# Reading a minibinder's interface with a DUF6036 protein

The target is a DUF6036 domain-containing protein from Thermoleophilia, possibly one domain of it: MTPQAEDPDARRPPDVERIFATLAAHDVDYVVVGGLAVQTHGHMRTTFDIDIYPRPTPDNLGRLADALRALEARALNPGSEEIDISAAMLPRATLWQFDSRDGAIDVLHDAPGAPPYEELRAGALVIQLGGLEIAIAGRDDLISMKRAGARPVDLDDLAVLTEPPPPDN

The starting design is a 68-residue helical minibinder: MSEELRPFLNFIRGLFRLSDEQFRELVRAVENGTVEEFAARLLEEMGGRNESFFRAFVEEVRALQAAQ

Co-folded model of the target and the binder:
Amino acid sequence: MTPQAEDPDARRPPDVERIFATLAAHDVDYVVVGGLAVQTHGHMRTTFDIDIYPRPTPDNLGRLADALRALEARALNPGSEEIDISAAMLPRATLWQFDSRDGAIDVLHDAPGAPPYEELRAGALVIQLGGLEIAIAGRDDLISMKRAGARPVDLDDLAVLTEPPPPDN
Amino acid sequence: MSEELRPFLNFIRGLFRLSDEQFRELVRAVENGTVEEFAARLLEEMGGRNESFFRAFVEEVRALQAAQ
């Protein structure tokens, strides 16, 4: 839980800069997926969640665990409130939902419809921002993941991803 | 707008949760060379948070435009 919810306007908005900088400082290999990735390909989303798919090696998951601890992350999954974040913990769920001082972070593992990580990363679009390289899942991989999920929000994403992006001009 | 610039602006739209109106303003600002003024207004509206990303955002727009 954020420390103080009694005055939400007094809390700073999510600090996405600190989230991405912390992941980079710990040399975490990951690809952004989910709503932010869908928006990057042309669909507007109003939620501000960062969904990441890390390389599933023990070393990388250990670095991610360190980054999540540095962000003071707390898992929101039922029954997980007292679990220490660790490389061994992260593969035990397909989706970990973390809350942190700097914003919500969702971490995926072995998600249905995702290709092997090396293929996911190879197909990614790389965004440069503030000296950081941020890999965004490719359109075909997002479509595959959303079809496997088949939730209502996934169906909305599929409609956008299967249509041409609107003109920007 | 280039194929590289469009996904960048979409990423910025998602990252900072720009409204439809704000995104149209961003696109116009990029077209008119006034993206620094847009970024400054947005930074003020966000209470100064993510300041480094707003500076980087302006620089990356310039870099992507120059690469065309």

The target's site combines helix residues (Val16, Glu17, Phe20, Leu36, Gln39, Thr40), largely hydrophobic strands (Leu125, Ile127, Gln128, Leu129, Leu132, Ile134, Ile136) and loops carrying Arg12 to Asp15, Met44 and Phe48. The binder meets it mainly with helices 1 and 4 and adjoining loops.

Every structure and binding effect here, however plausible, is computed and not measured. All mutations are in the binder, and each variant is compared with the parent sequence, the best design so far.

## 1. F11P + G14L + E60R

Per the model, binding after F11P + G14L + E60R falls steeply, and no reliable complex forms. The parent's Phe11, in helix 1, lies against target Leu36, Thr40, Ile127, Ile134 and Ile136. Proline removes that ring and tends to distort helices. Leu14 may also crowd the target, while position 60 previously rested on target Gln128. Their effects cannot be separated.

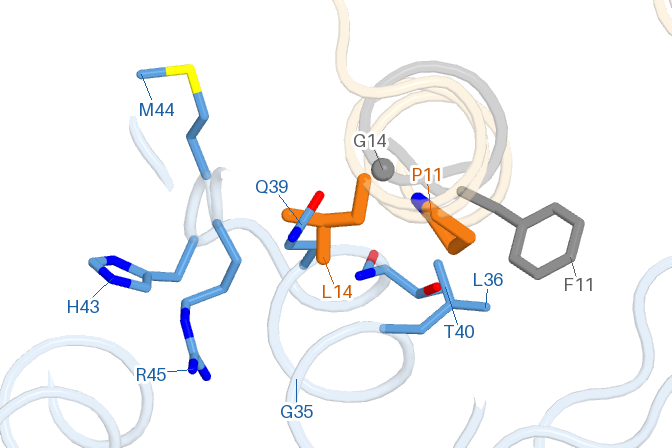
F11P and G14L laid onto the parent's pose near target Leu36, Gln39 and Thr40, with old side chains gray, new ones orange and target residues blue. The close-ups each come from a single predicted structure, whose polar contacts are dashed; a bond that most other predictions lack is treated as absent in the text.

## 2. R6K + F11Q + L15V

Following R6K + F11Q + L15V, predicted binding is greatly reduced, with no trustworthy pose. In the parent, Arg6 forms a salt bridge with target Asp168 and Leu15 touches target Val16. Lysine keeps the charge and valine stays hydrophobic, so the likeliest cause is polar glutamine replacing Phe11 in a greasy patch.

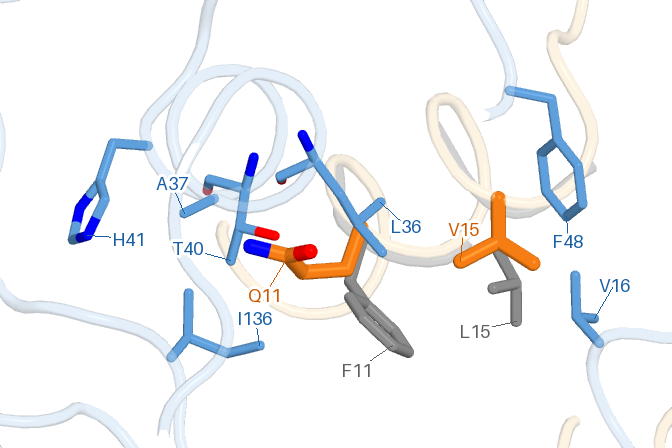
F11Q and L15V laid onto the parent's pose near target Val16, Leu36, Thr40 and Ile136.

## 3. R17K + D20N + E31K

Once R17K + D20N + E31K is introduced, the design is predicted to bind about as well as before. In the loop after helix 1, Arg17 leans on target Phe48, which lysine only grazes. Asp20 and Glu31, in helix 2, lose contacts that were already marginal, which may explain the tolerance.

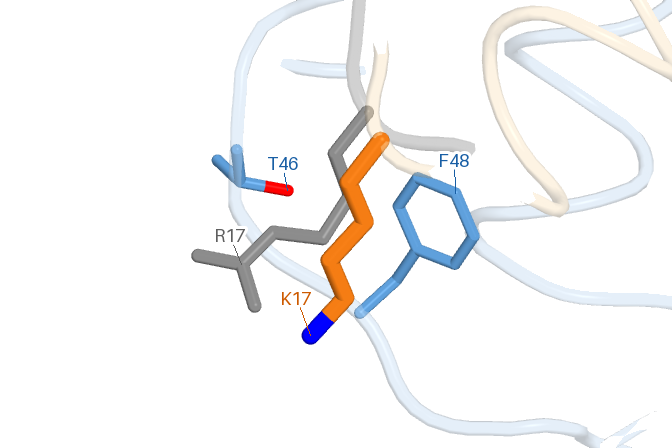
R17K beside target Thr46 and Phe48.

## 4. R13Q

The R13Q substitution enhances predicted affinity. Arg13, in helix 1, only brushes target Gln39 and Met44. Glutamine hydrogen-bonds to the first and packs against the second, and binder Asn10 gains a backbone hydrogen bond to target Gln39. The shorter, neutral amide seems to fit this polar edge better. This variant becomes the parent sequence.

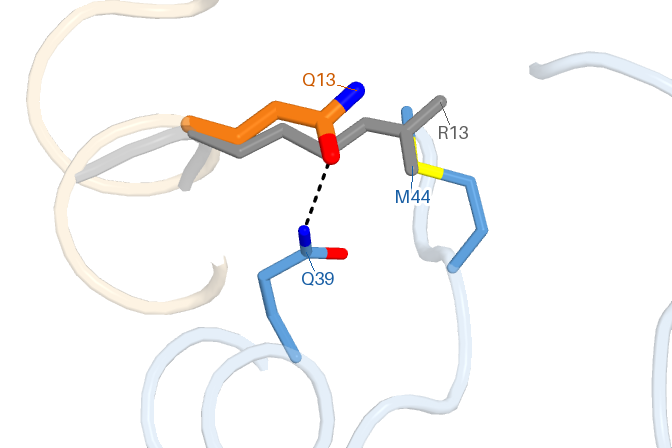
R13Q beside target Gln39 and Met44.

## 5. G14Y + S52R + L64I

In the model, binding after G14Y + S52R + L64I moves downward. Where Gly14 made little contact, tyrosine reaches target Leu36, Gln39 and Phe48 and hydrogen-bonds to the backbone of target Thr47 and Asp49. Arg52, in helix 4, forms a salt bridge with target Glu17, and position 64 stays off the interface.

However, binder Phe11 leaves target Thr40, and binder Asn10 and Phe53 lose backbone hydrogen bonds. The added bulk may dislodge the existing fit, so new contacts need not mean a better design.

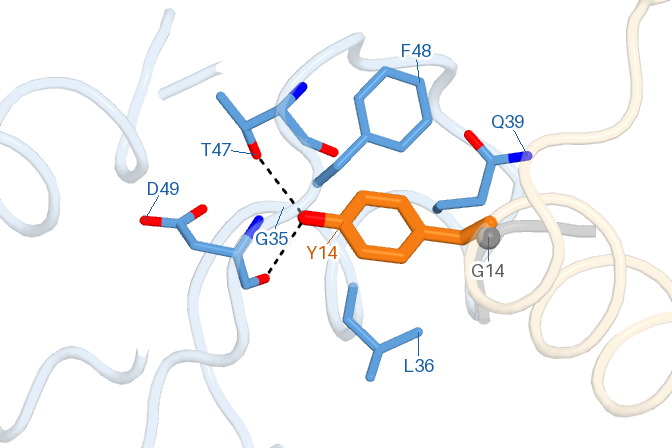
G14Y among target Leu36, Gln39, Thr47, Phe48 and Asp49.

## 6. R17G + A56L + F57Q

Following R17G + A56L + F57Q, computed binding is much reduced. Glycine gives up Arg17's contact with target Phe48. In helix 4, Ala56 sat on target Leu129; leucine meets target Gly130 instead, and Gln57 settles against that leucine. Binder Phe8 loses target Leu129 and Phe11 loses target Ile134, suggesting a disturbed hydrophobic core.

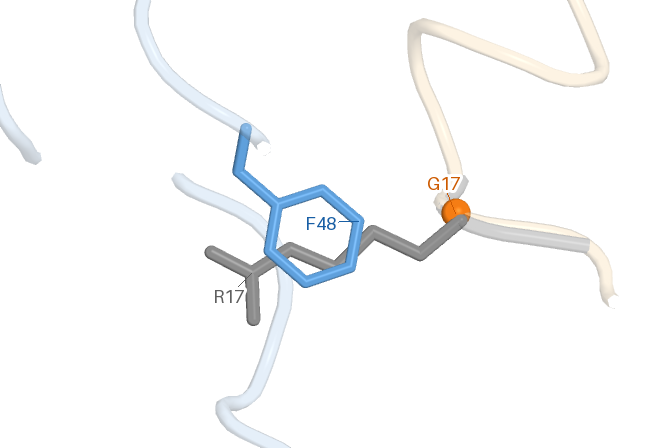
R17G near target Phe48, with the old binder laid onto the new pose.

## 7. P7I + F57M + A63K

With P7I + F57M + A63K, the design becomes a tighter binder in the prediction. Ile7 packs against target Leu125, as proline did, but supplies a larger hydrophobic side chain and a backbone NH for helix 1. Met57, like phenylalanine, only skims target Leu129, and position 63 has no lasting contact. Binder Arg49 and Asn50 gain packing on target Asp15. No single mutation can be credited, and all three carry forward.

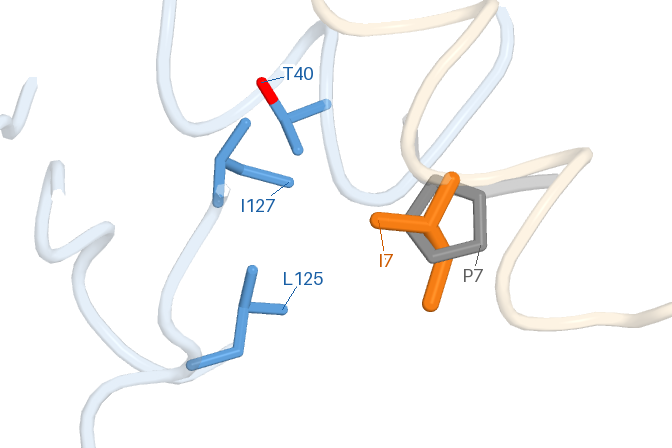
P7I near target Thr40, Leu125 and Ile127.

## 8. L43S

The L43S substitution is neutral for predicted affinity. Neither leucine nor serine at this helix 3 position holds a contact with the target, which probably explains why. The parent sequence keeps leucine.

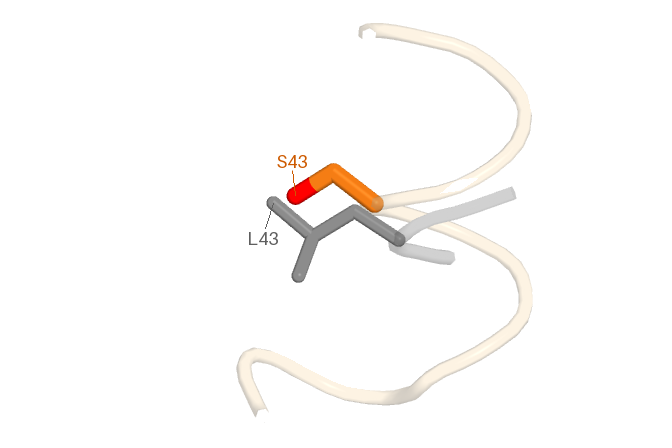
L43S, with no target residue close enough to draw.

## 9. Q13S + R17L + F53M

Per the model, binding after Q13S + R17L + F53M declines. Ser13 preserves the hydrogen bond to target Gln39. Leu17 touches target Phe48 but cannot reproduce arginine's hydrogen bond to that residue's backbone. Met53, in helix 4, keeps Phe53's contacts with target Val16, Glu17, Phe20 and Leu129 but misses Leu132. A lost polar anchor and a less well filled pocket could both contribute.

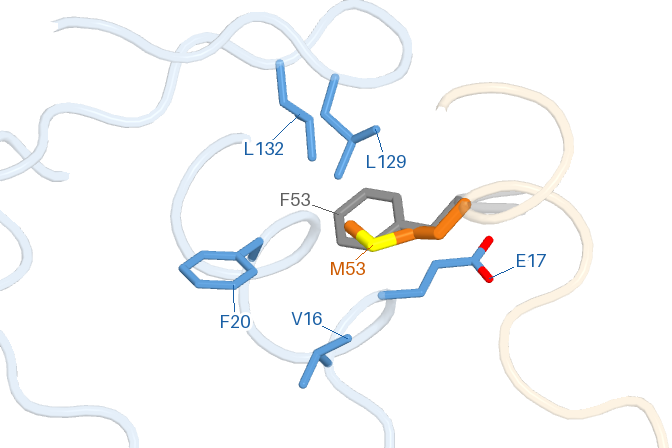
F53M among target Val16, Glu17, Phe20, Leu129 and Leu132.

## 10. L15E + F16Q + D20E

Following L15E + F16Q + D20E, predicted binding is sharply reduced, and the model cannot place the binder with confidence. At the end of helix 1, Leu15 covered target Val16 and Phe20, and Phe16 also touched that valine. Burying a carboxylate and an amide against these hydrophobic residues is probably costly. Asp20 had no stable contact to lose.

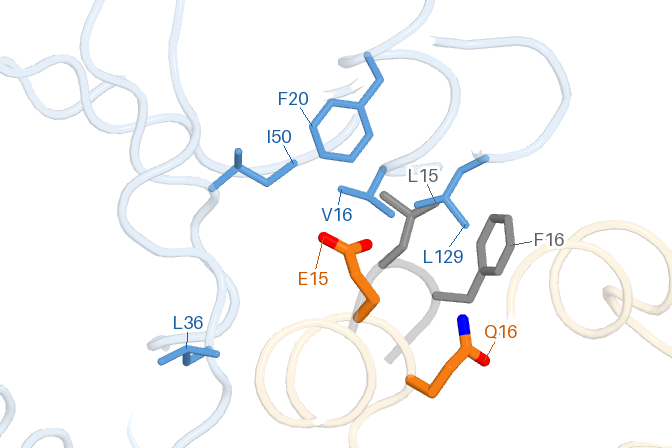
L15E and F16Q near target Val16, Phe20 and Leu36.

## 11. S52D + F54L + E60Q

Once S52D + F54L + E60Q is introduced, the design is expected to bind more tightly. All three lie in helix 4. Asp52 keeps the backbone hydrogen bond to target Glu17 but loses serine's additional one and brings like charges together. Position 54 stays off the target, and Gln60 rests on target Gln128 as glutamate did. These contacts do not explain the gain. The variant becomes the parent sequence.

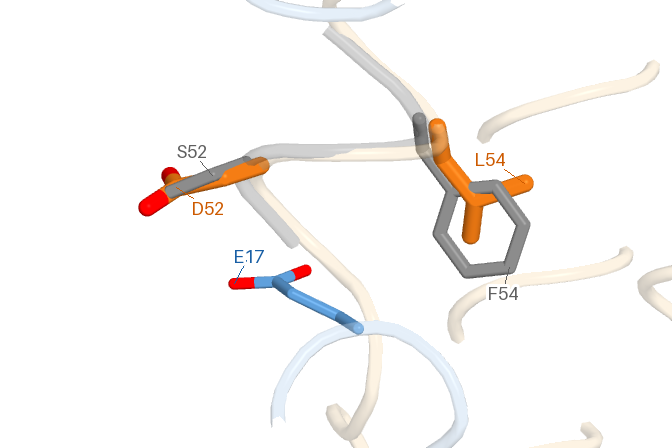
S52D and F54L, with target Glu17.

## 12. F11S

The F11S substitution greatly reduces predicted affinity. Serine retains only target Thr40, abandoning target Leu36, Ile127, Ile134 and Ile136. Binder Leu15 picks up target Leu36, evidently without compensating. This lone mutation isolates position 11: a large hydrophobic side chain appears necessary, consistent with the proline and glutamine variants.

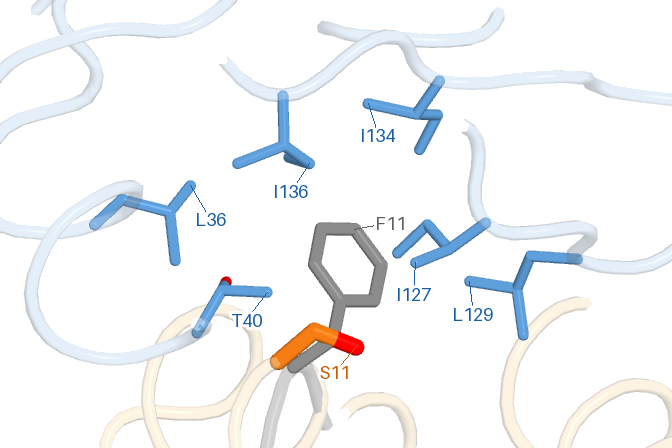
F11S among target Leu36, Thr40, Ile127, Ile134 and Ile136.

## 13. E45Y

Modelled binding after E45Y moves neither up nor down. Glutamate and tyrosine at this helix 3 position both just graze target Pro13, so the ring apparently finds little to cover. The mutation is not retained.

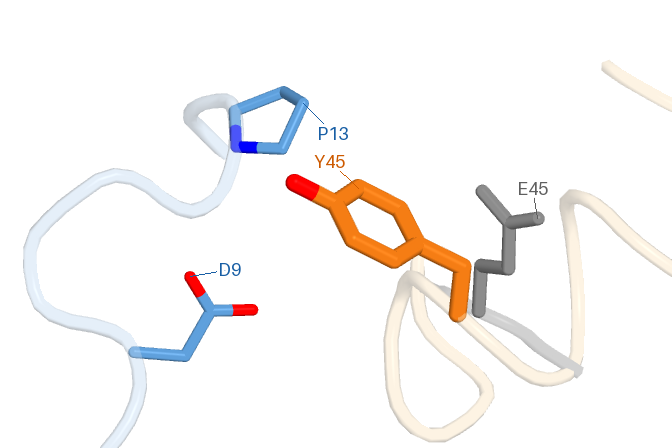
E45Y near target Asp9 and Pro13.

## 14. R17V + A56W + Q60H

Following R17V + A56W + Q60H, predicted binding is reduced. Val17 touches target Phe48 but gives up arginine's hydrogen bond to its backbone and the packing on target Pro14. Trp56 spreads over target Leu129 and Gly130, while His60 nearly loses target Gln128 and binder Ile7 leaves target Leu125. Bulk at position 56 may push the binder off the strands, though it is not tested alone.

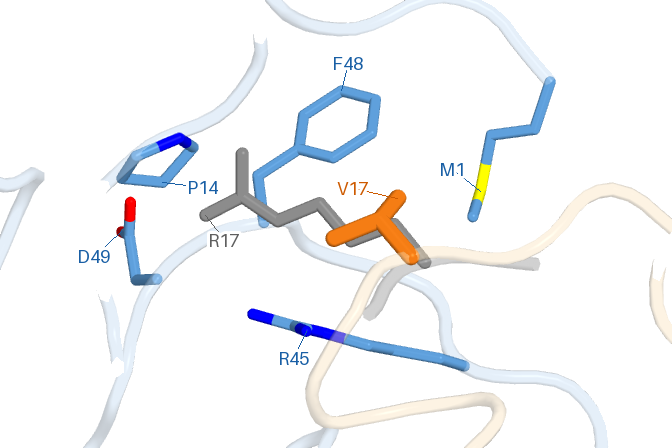
R17V near target Pro14, Arg45, Phe48 and Asp49.

## 15. R49Y

With R49Y, the design is predicted to bind neither more tightly nor more weakly. Both side chains, in the loop before helix 4, pack against target Arg12 and Asp15. Tyrosine removes the like-charge pairing with target Arg12, but binder Asn50 loses its hydrogen bond to the backbone of target Pro14. The effects may cancel, and arginine stays.

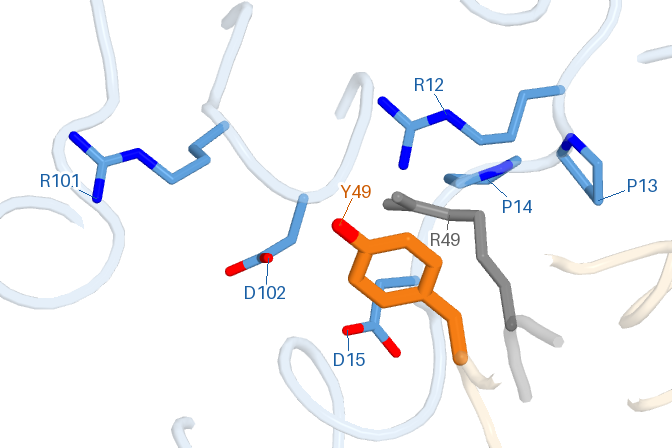
R49Y near target Arg12, Pro13, Pro14 and Asp15.

## 16. N50W + A56I + Q60L

The N50W + A56I + Q60L combination strongly reduces computed affinity. Asn50, just before helix 4, hydrogen-bonds to the backbone of target Pro14, Val16 and Glu17. Tryptophan makes no lasting contact, and binder Glu51 loses its backbone bond to target Glu17. Ile56 still meets target Leu129, but Leu60 leaves target Gln128. Losing the small amide that grips the target's main chain is a plausible leading cause.

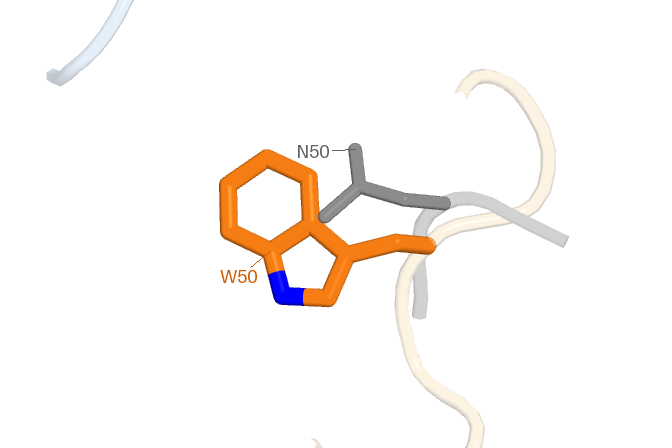
N50W, with the old binder laid onto the new pose and no target residue close enough to draw.

## 17. D52M

Per the model, binding after D52M holds level. Methionine keeps the backbone hydrogen bond and packing with target Glu17 while removing the neighboring negative charge. That charge therefore seems to matter little, and the earlier gain probably does not depend on aspartate specifically. Asp52 stays.

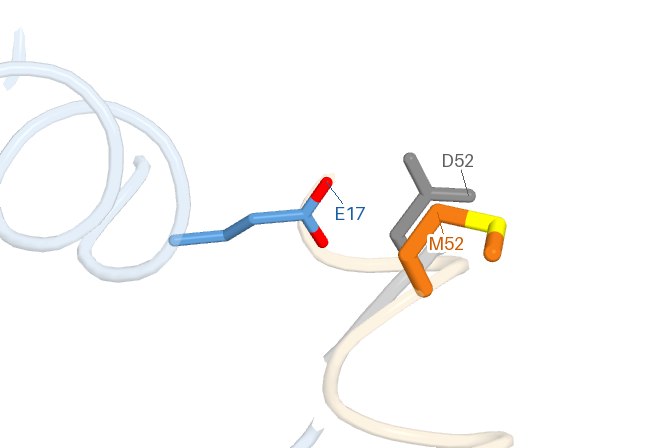
D52M beside target Glu17.

## 18. F16W + D20R + Q60S

Following F16W + D20R + Q60S, predicted binding is far weaker. Trp16 trades phenylalanine's packing on target Val16 for a hydrogen bond to target Glu17. Arg20 only brushes target Met44, and Ser60 swaps packing on target Gln128 for a bond to its backbone. Binder Asn50 loses target Asp15 and its bond to target Val16, so the larger ring may be unsettling that loop.

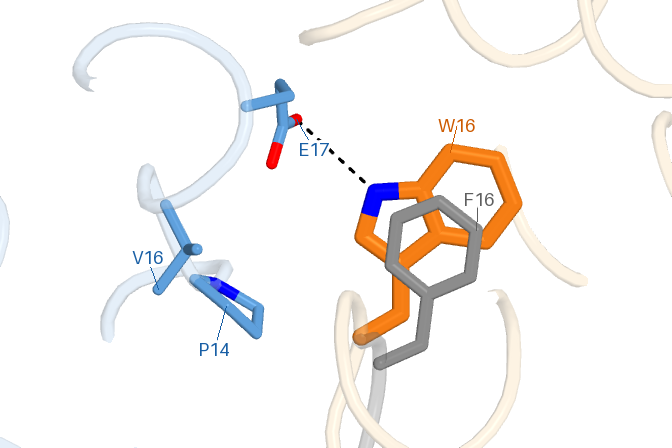
F16W near target Pro14, Val16 and Glu17.

## 19. F8M + F11H + G14L

Once F8M + F11H + G14L is introduced, the design is predicted to bind much more weakly, with no dependable pose. Phe8 lay on target Ile127 and Leu129, and methionine replaces its flat ring with a flexible chain. Histidine keeps a ring at position 11, but a smaller, polar one, and Leu14 may crowd target Leu36, Gln39 and Phe48. Any of these could contribute.

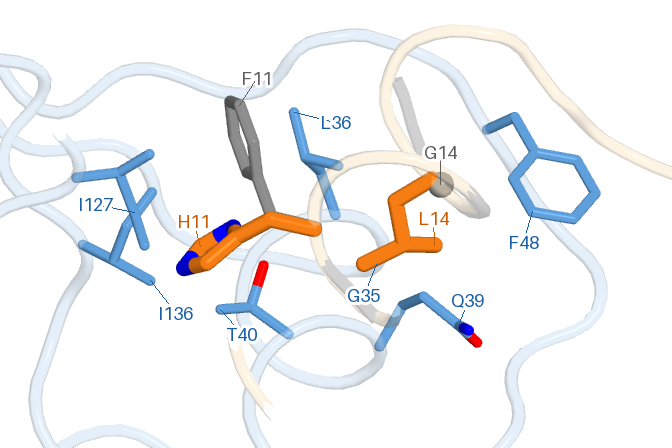
F11H and G14L laid onto the parent's pose near target Leu36, Gln39, Thr40 and Phe48.

## What this target wants from a binder

The best design is variant 11, carrying P7I + R13Q + S52D + F54L + F57M + E60Q + A63K. Its modelled interface is confident, and it is predicted to bind far better than the start.

Its sequence is: MSEELRIFLNFIQGLFRLSDEQFRELVRAVENGTVEEFAARLLEEMGGRNEDFLRAMVEQVRKLQAAQ

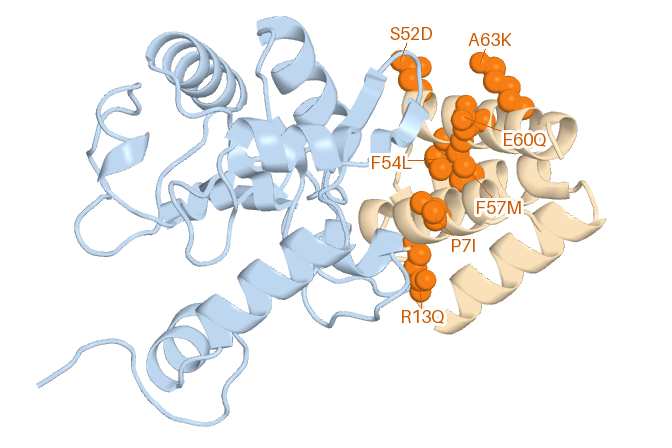
The whole final complex, with the target pale blue, the binder pale orange and side chains that differ from the start as orange spheres.

The predictions favor a hydrophobic core built on binder Phe11, against target Leu36, Ile127, Ile134 and Ile136. Around it, binder Ile7 and Phe8 cover the strands, Leu15 and Phe16 cover target Val16, and Phe53 spans target Val16, Phe20, Leu129 and Leu132. Only position 11 among these is tested alone.

At the edges, the predictions favor well-placed hydrogen bonds: binder Gln13 to target Gln39, Asn50 to the backbone around target Val16, and the start of helix 4 to target Glu17. Binder position 17 seems to prefer a long, basic side chain near target Phe48, while positions 43, 45, 49 and 52 tolerate the single changes tried.

The models disfavor small or polar residues in the core. They also disfavor bulk at binder Gly14, Asn50 and Ala56, although that evidence comes only from combined mutations. Above all, they favor changes that leave the core packing and backbone hydrogen bonds intact.